# Side-chain swaps in a nanobody against an anti-sigma factor antagonist

A lone tyrosine, set in a loop, is the only aromatic residue at the site this nanobody faces. Around it, helices and loops present a mixture of aliphatic, small polar and charged side chains. The target is an anti-sigma factor antagonist from the PVC group of bacteria. Nothing here is measured: every structure and every effect on binding comes from computational prediction.

Target sequence: MEVDVADRRNDNSLTVTSRPQGQAMVVTPVGDVDLTASPLLRQELKKVQGARPGRIIVDLGQVGYMDSSGLATLVEAMQQARKTGARIVLCALTSRVRSIIEIARLDSVFVIAGTVDESLTA

Starting nanobody: EVQLVESGGGLVQPGGSLRLSCAASGFPFEYYFMSWVRQAPGKGLEWIGRILGPEFTTYNPSLQSLVTISRDNSKNTLYLQMNSLRAEDTATYYCAREDILRGVLDYWGQGTTVTVSS

Modelled complex:
Amino acid sequence: MEVDVADRRNDNSLTVTSRPQGQAMVVTPVGDVDLTASPLLRQELKKVQGARPGRIIVDLGQVGYMDSSGLATLVEAMQQARKTGARIVLCALTSRVRSIIEIARLDSVFVIAGTVDESLTA
Amino acid sequence: EVQLVESGGGLVQPGGSLRLSCAASGFPFEYYFMSWVRQAPGKGLEWIGRILGPEFTTYNPSLQSLVTISRDNSKNTLYLQMNSLRAEDTATYYCAREDILRGVLDYWGQGTTVTVSS
Repeated sequence: MEVDVADRRNDNSLTVTSRPQGQAMVVTPVGDVDLTASPLLRQELKKVQGARPGRIIVDLGQVGYMDSSGLATLVEAMQQARKTGARIVLCALTSRVRSIIEIARLDSVFVIAGTVDESLTA
Repeated sequence: EVQLVESGGGLVQPGGSLRLSCAASGFPFEYYFMSWVRQAPGKGLEWIGRILGPEFTTYNPSLQSLVTISRDNSKNTLYLQMNSLRAEDTATYYCAREDILRGVLDYWGQGTTVTVSS
């Protein structure tokens, strides 16, 4: 219910939703986060951060691919969270997205957890 | 088309400072890691550092006390601030765009030459 599966769309479709869970906001992109789609993720992250939550969880479990624009969007959100004292956690990384983050040498920069539940206390 | 154009090189005395600029066009600059690389005469390429966003910079440890990388996404411009320059910093300085999926620098500028001479 909290995630709309984007497999009914073409390969360049991205859907981004958000929901409260505990004291966090969970942001759920579904689909690929590439150059044409990254503004959708940016817009939702900005909206969520504008509400000043103490914790933001980005559930990447339905993201099969991400490029430099997607990584830049996540870094931007982390920097904004740092400015506001919020925690941002990435979770449920697919093996491909994990590899992309490691190639970019950002794996020690992000707080990464296995699941949304783990991200609530990470 | 992707274009990267460095400027700001020239002759500087030892101990001096210099700021190089790299004007970027033809791609959405704000979404890309950018790097500075230098090549001293007769030597190989030496990576200086990379930047994606404000306060998000990684440096070659041997150079990090000498350089500061910054960027202004509203001007599509990458900067390299160099201080306390020495003769060994004489080199051609290049800006380059990172292809993070391949782990390589895919587009390079033509370079700007810095000469540190007393």

Residues are numbered sequentially along each chain, not by an antibody scheme. Each variant is built on and compared with the template, meaning the best design so far.

## E30I+Y31W

Under E30I+Y31W, predicted binding to the target is impaired. In the template's CDR1, E30 forms a salt bridge with target R42. Its neighbour Y31 lies against target L35, S38 and S69, and its backbone hydrogen-bonds to target S68.

The variant cannot be placed reliably on the target, so its contacts are unknown. Isoleucine cannot form the salt bridge, and tryptophan may be too broad for the tyrosine's place, but either swap could be responsible. Neither is kept.

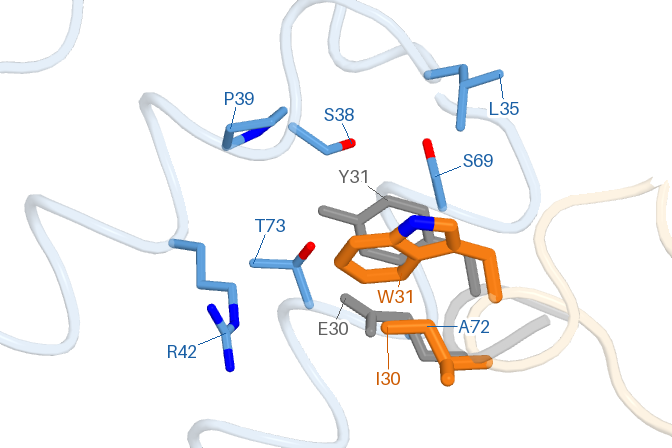
E30I+Y31W near target L35, S38, R42 and S69, with old side chains in gray, new ones in orange and target residues in blue. In every panel, a dashed line is a polar contact in that particular model; the description keeps to bonds found in a majority of the models.

## I100V+L101Q

The CDR3 pair I100V+L101Q helps binding in the model. Binder I100 rests against target S68, L71 and A104, whereas the shorter valine meets target S68 and the target's own I100. Binder L101 makes only nonpolar contact, with target Y65 and I100. Glutamine keeps both partners and adds hydrogen bonds to target Y65 and the backbone of target M66.

An amide plausibly suits this loop because it can pair with polar groups that leucine cannot, although the two swaps are not tested apart. Both enter the template.

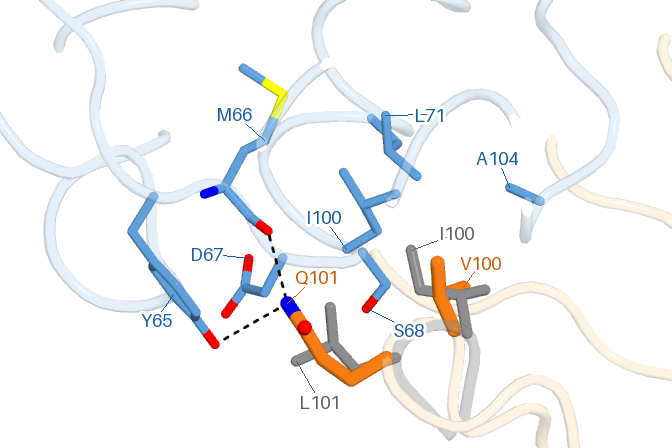
I100V+L101Q beside target Y65, M66, S68, L71, I100 and A104.

## L52D

Following L52D, the nanobody is expected to bind far less tightly. L52, in CDR2, sits against A72 and V75 on a target helix, and the aspartate variant yields no trustworthy binding arrangement. A carboxylate here would probably have to shed water against a nonpolar surface that offers it no partner. The template keeps L52.

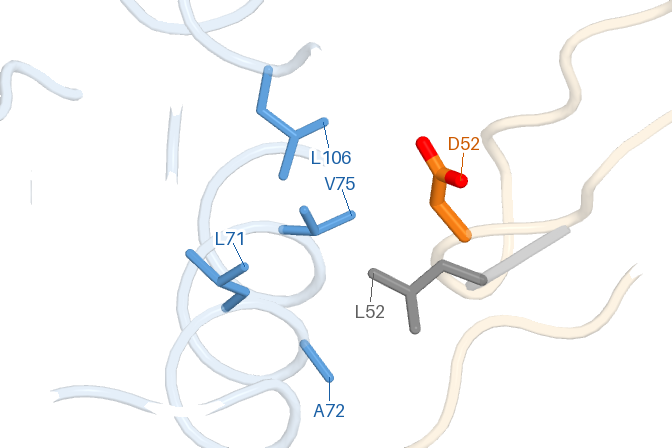
L52D, with the variant laid onto the template's pose, near target L71, A72, V75 and L106.

## T58Q

Judged against the template, T58Q confers improved predicted binding. T58 in CDR2 has no consistent contact with the target, while the longer glutamine just reaches target R105 and V109. Elsewhere, binder V100 trades its contact with target I100 for one with target A104.

A flexible polar side chain is a reasonable fit at the edge of an interface, but such light contacts do not fully explain the gain. Q58 is carried forward.

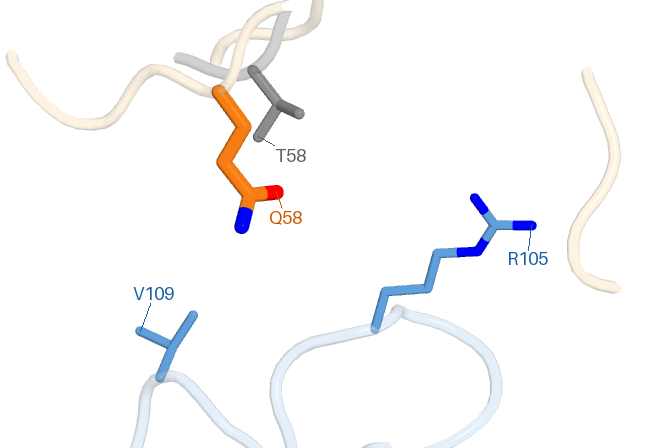
T58Q alongside target R105 and V109.

## G103W

Modelled binding under G103W is severely impaired. G103 in CDR3 only grazes target I103. Tryptophan lies against both I103 and R105 of the target, while binder V100 loses touch with target A104.

More contact at one position need not make a better interface. The large ring may displace CDR3, or the loop may depend on the backbone freedom of glycine. The swap is dropped.

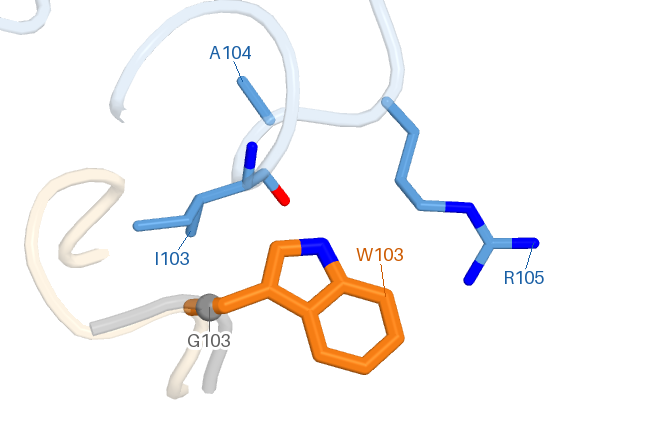
G103W next to target I103, A104 and R105.

## Y31T+F56Y

Evaluated together, Y31T+F56Y hurt predicted binding. In the current template, Y31 touches target L35, R42 and S69 and hydrogen-bonds to that arginine. Threonine retains only the L35 contact and the backbone hydrogen bond to target S68.

In CDR2, F56 lies across target V75, M78, Q79, L106 and V109, and tyrosine keeps all but L106. The cost could come from the missing ring at 31, from a hydroxyl added to a largely nonpolar patch at 56, or from both. The template is unchanged.

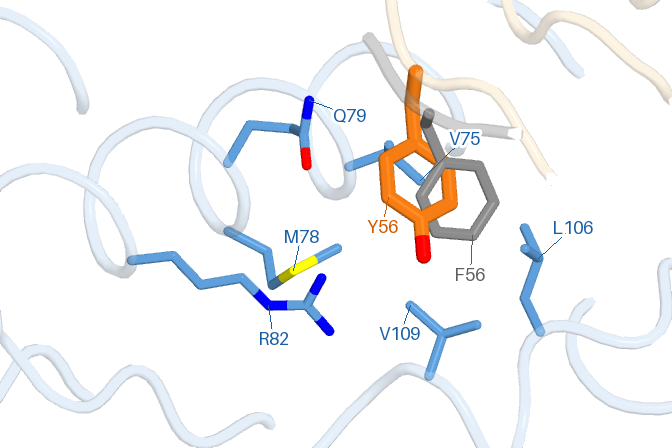
F56Y among target V75, M78, Q79, R82, L106 and V109.

## Y31D

With Y31D, the nanobody is predicted to bind much less tightly. Like threonine, aspartate keeps the contact with target L35 and the backbone bond to target S68, but gives up target R42 and S69.

A negative charge might seem a natural partner for that arginine, yet no salt bridge appears. The position seems to need tyrosine's reach and flat surface, and a short charged group may also be costly to strip of water. Y31 stays.

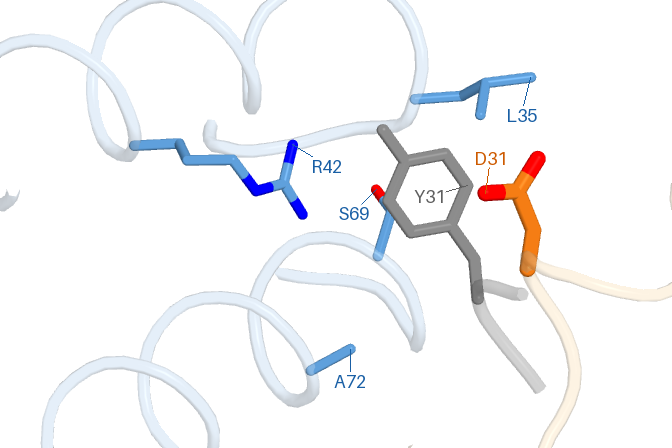
Y31D near target L35, R42, S69 and A72.

## L52Y

Relative to the template, L52Y confers diminished binding in the model. Leucine contacts target A72 and V75, while tyrosine keeps V75 and exchanges A72 for target L106. Further away, binder Y31 gains target S38 and binder V100 loses target L71.

These changes suggest that the nanobody shifts to make room for the ring. Together with L52D, the result points to a nonpolar side chain of moderate size, and leucine remains.

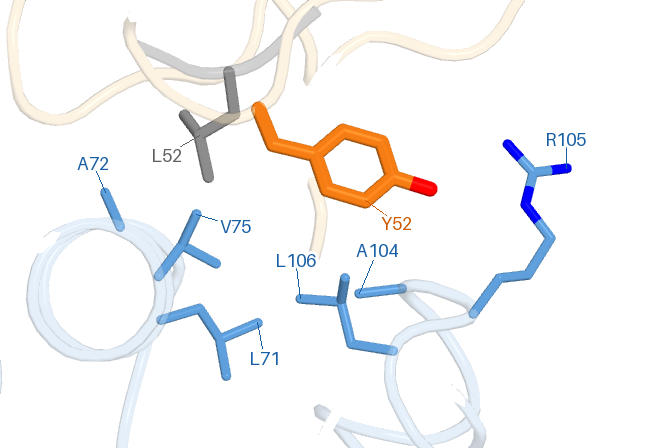
L52Y with target L71, A72, V75 and L106.

## Q101Y

Under Q101Y, computed binding is impaired. In this template, Q101 of CDR3 lies against target Y65 and hydrogen-bonds to it. Tyrosine does both, and adds contacts with target D67 and I100 and a hydrogen bond to the backbone of target M66.

The price may be paid elsewhere. Binder V100 gains target I100 but loses target L71, and binder R50 comes close to target R105, bringing positive charges together. The slimmer, more flexible glutamine is retained.

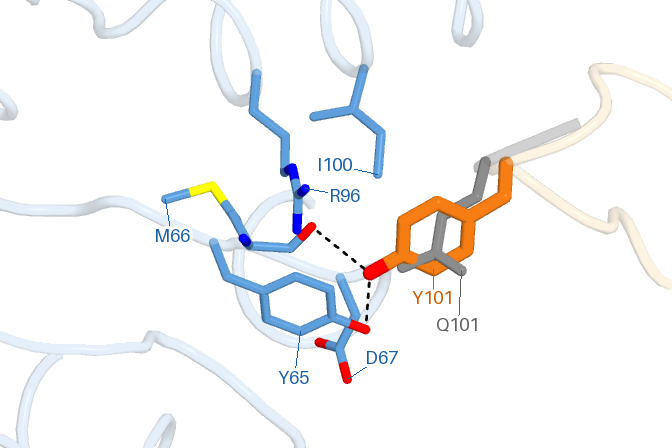
Q101Y beside target Y65, M66, D67 and I100.

## P28V+R50Y

The pair P28V+R50Y hurts predicted binding badly. P28 in CDR1 rests on target L35, and R50 in CDR2 hydrogen-bonds to the backbone of target A104. No dependable complex emerges for the variant.

Losing proline may loosen CDR1, and tyrosine may be unable to reproduce arginine's bond to the backbone. The two effects cannot be separated here, and both swaps are discarded.

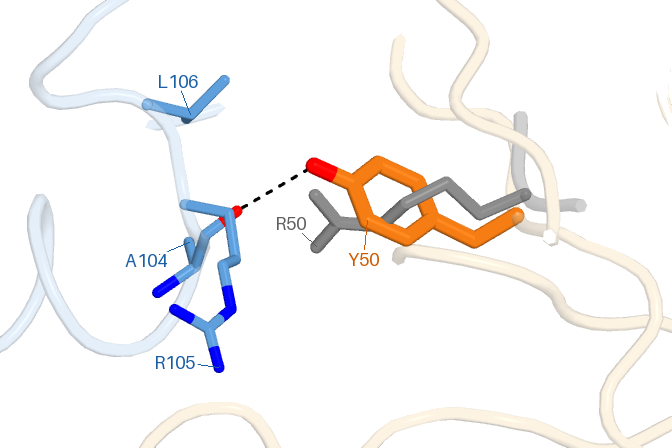
R50Y near target A104, R105 and L106.

## V100L

Following V100L, the nanobody is expected to bind less tightly. Valine at this CDR3 position contacts target S68, L71 and A104, all on helices. Leucine keeps S68 and A104 but touches target I100 in place of L71.

Both side chains are nonpolar, so shape is the likely difference: leucine is longer and branches further from the backbone. The template keeps valine.

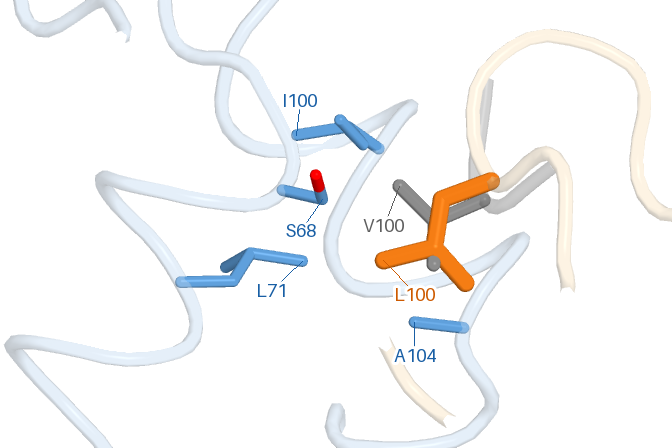
V100L among target S68, L71, I100 and A104.

## V100N

Compared with the template, V100N confers greatly diminished predicted binding. Asparagine still touches target L71 and A104, and its contact with target S68 becomes a backbone hydrogen bond. Meanwhile, binder Y31 loses its hydrogen bonds to target R42 and S68.

Asparagine is close to valine in size, which suggests that polarity is the problem. An amide is a poor match for leucine and alanine, and the disturbance appears to spread to CDR1. The swap is not kept.

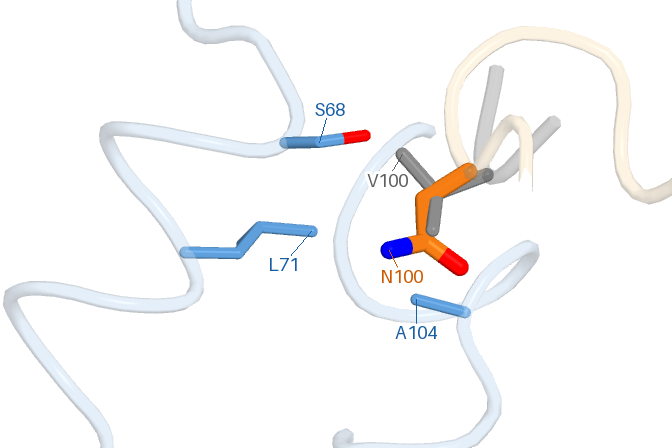
V100N with target S68, L71 and A104.

## V100F

Binding under V100F is impaired in the prediction. Phenylalanine retains valine's contacts with target S68 and L71, loses target A104, and extends to target D67 and I100. Binder Q101 no longer lies against target Y65, and binder R50 approaches the like charge of target R105.

The ring is suitably nonpolar, but its bulk probably moves neighbouring residues out of place. V100 is retained.

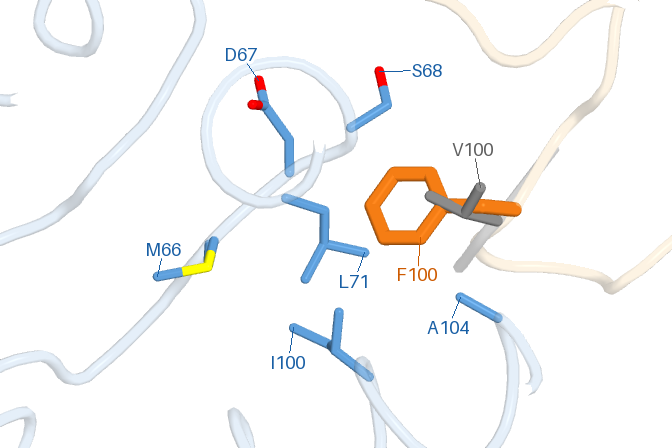
V100F near target D67, S68, L71, I100 and A104.

## F33T

When modelled, F33T hurts binding greatly. F33 in CDR1 leans on target L106, whereas threonine makes no lasting contact with the target. Binder V100 also loses target A104, and binder R50 again draws near target R105.

The small polar side chain likely leaves a gap where the ring covered a hydrophobic residue. The template keeps F33.

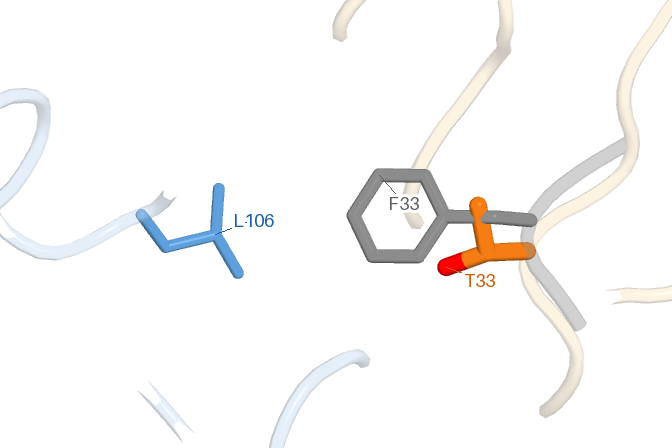
F33T and target L106.

## Y32A

After Y32A, the nanobody is predicted to bind more tightly. This CDR1 position only brushes target S68, whether it holds tyrosine or alanine. The differences lie elsewhere: binder F33 gains target S68, while binder L52 loses target V75 and binder V100 loses target A104.

The contacts alone do not account for the improvement. One possibility is that removing a bulky, little-used ring lets the adjacent residues settle better. A32 joins the template.

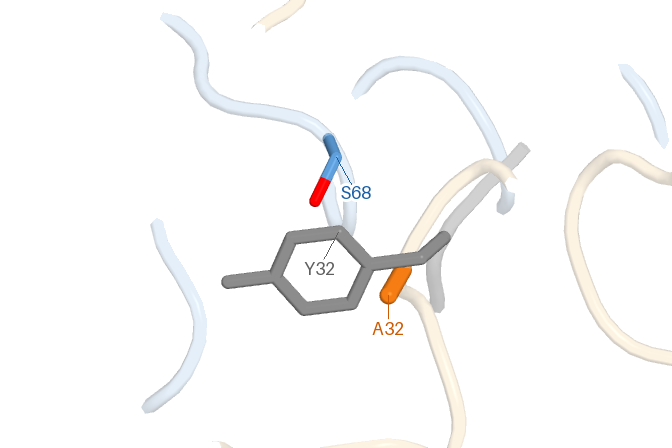
Y32A beside target S68.

## V100W

Set against the updated template, V100W confers diminished computed binding. Valine now contacts target S68 and L71. Tryptophan keeps S68 and reaches target D67 and I100, but gives up L71.

Losses spread across the nanobody: P28 parts from target L35, F33 parts from target A72, and Q101 loses its hydrogen bond to the backbone of target M66. As with phenylalanine, the ring seems too large for this spot, and valine stays.

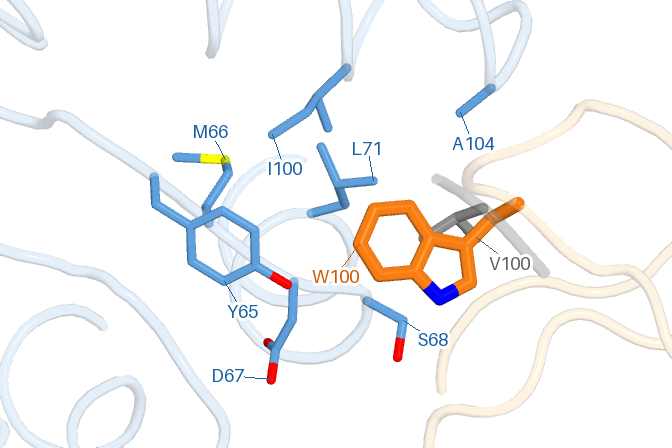
V100W among target M66, D67, S68, L71 and I100.

## Y32A+T58Q+I100V+L101Q

The best design of the series carries Y32A+T58Q+I100V+L101Q. Its predicted binding is far better than that of the starting nanobody, and its interface is modelled with confidence.

Final nanobody: EVQLVESGGGLVQPGGSLRLSCAASGFPFEYAFMSWVRQAPGKGLEWIGRILGPEFTQYNPSLQSLVTISRDNSKNTLYLQMNSLRAEDTATYYCAREDVQRGVLDYWGQGTTVTVSS

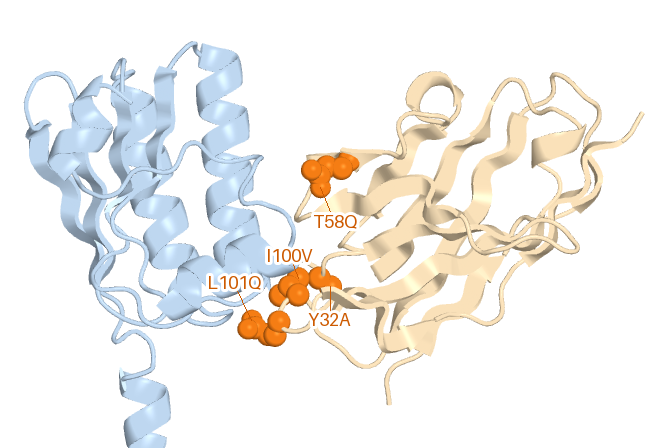
The whole final complex, with the target in pale blue, the nanobody in pale orange and the side chains of Y32A+T58Q+I100V+L101Q as orange spheres.

## What this target wants from a binder

The predictions favor a closely fitted nonpolar centre. Binder F33 covers target S68, L71, A72 and L106, and is much preferred to threonine. Binder L52, which also meets target L106 in the final design, does better than either a charged or an aromatic replacement. Binder F56 spans target V75, M78, Q79 and V109, although no variant isolates its contribution. At binder position 100, facing target S68 and L71, compact valine is favored over larger side chains and strongly over polar asparagine.

Around that centre, the predictions favor side chains long enough to reach polar partners. Binder Y31 combines ring contact with a hydrogen bond to target R42, and binder Q101 lies against target Y65 while bonding to the backbone of target M66. The final model also has binder R50 bonded to the backbone of target A104 and a salt bridge from binder E55 to target K83, neither tested alone. Where the nanobody makes little contact, alanine is preferred at 32 and glutamine at 58, for reasons that remain unclear.

The swaps to avoid, on these predictions, are those that put charge or polarity into the nonpolar centre, remove the rings at binder positions 31 or 33, or add aromatic bulk at 52, 100, 101 or 103. Larger side chains often gain contacts of their own while costing others, so each swap is best judged across the whole interface.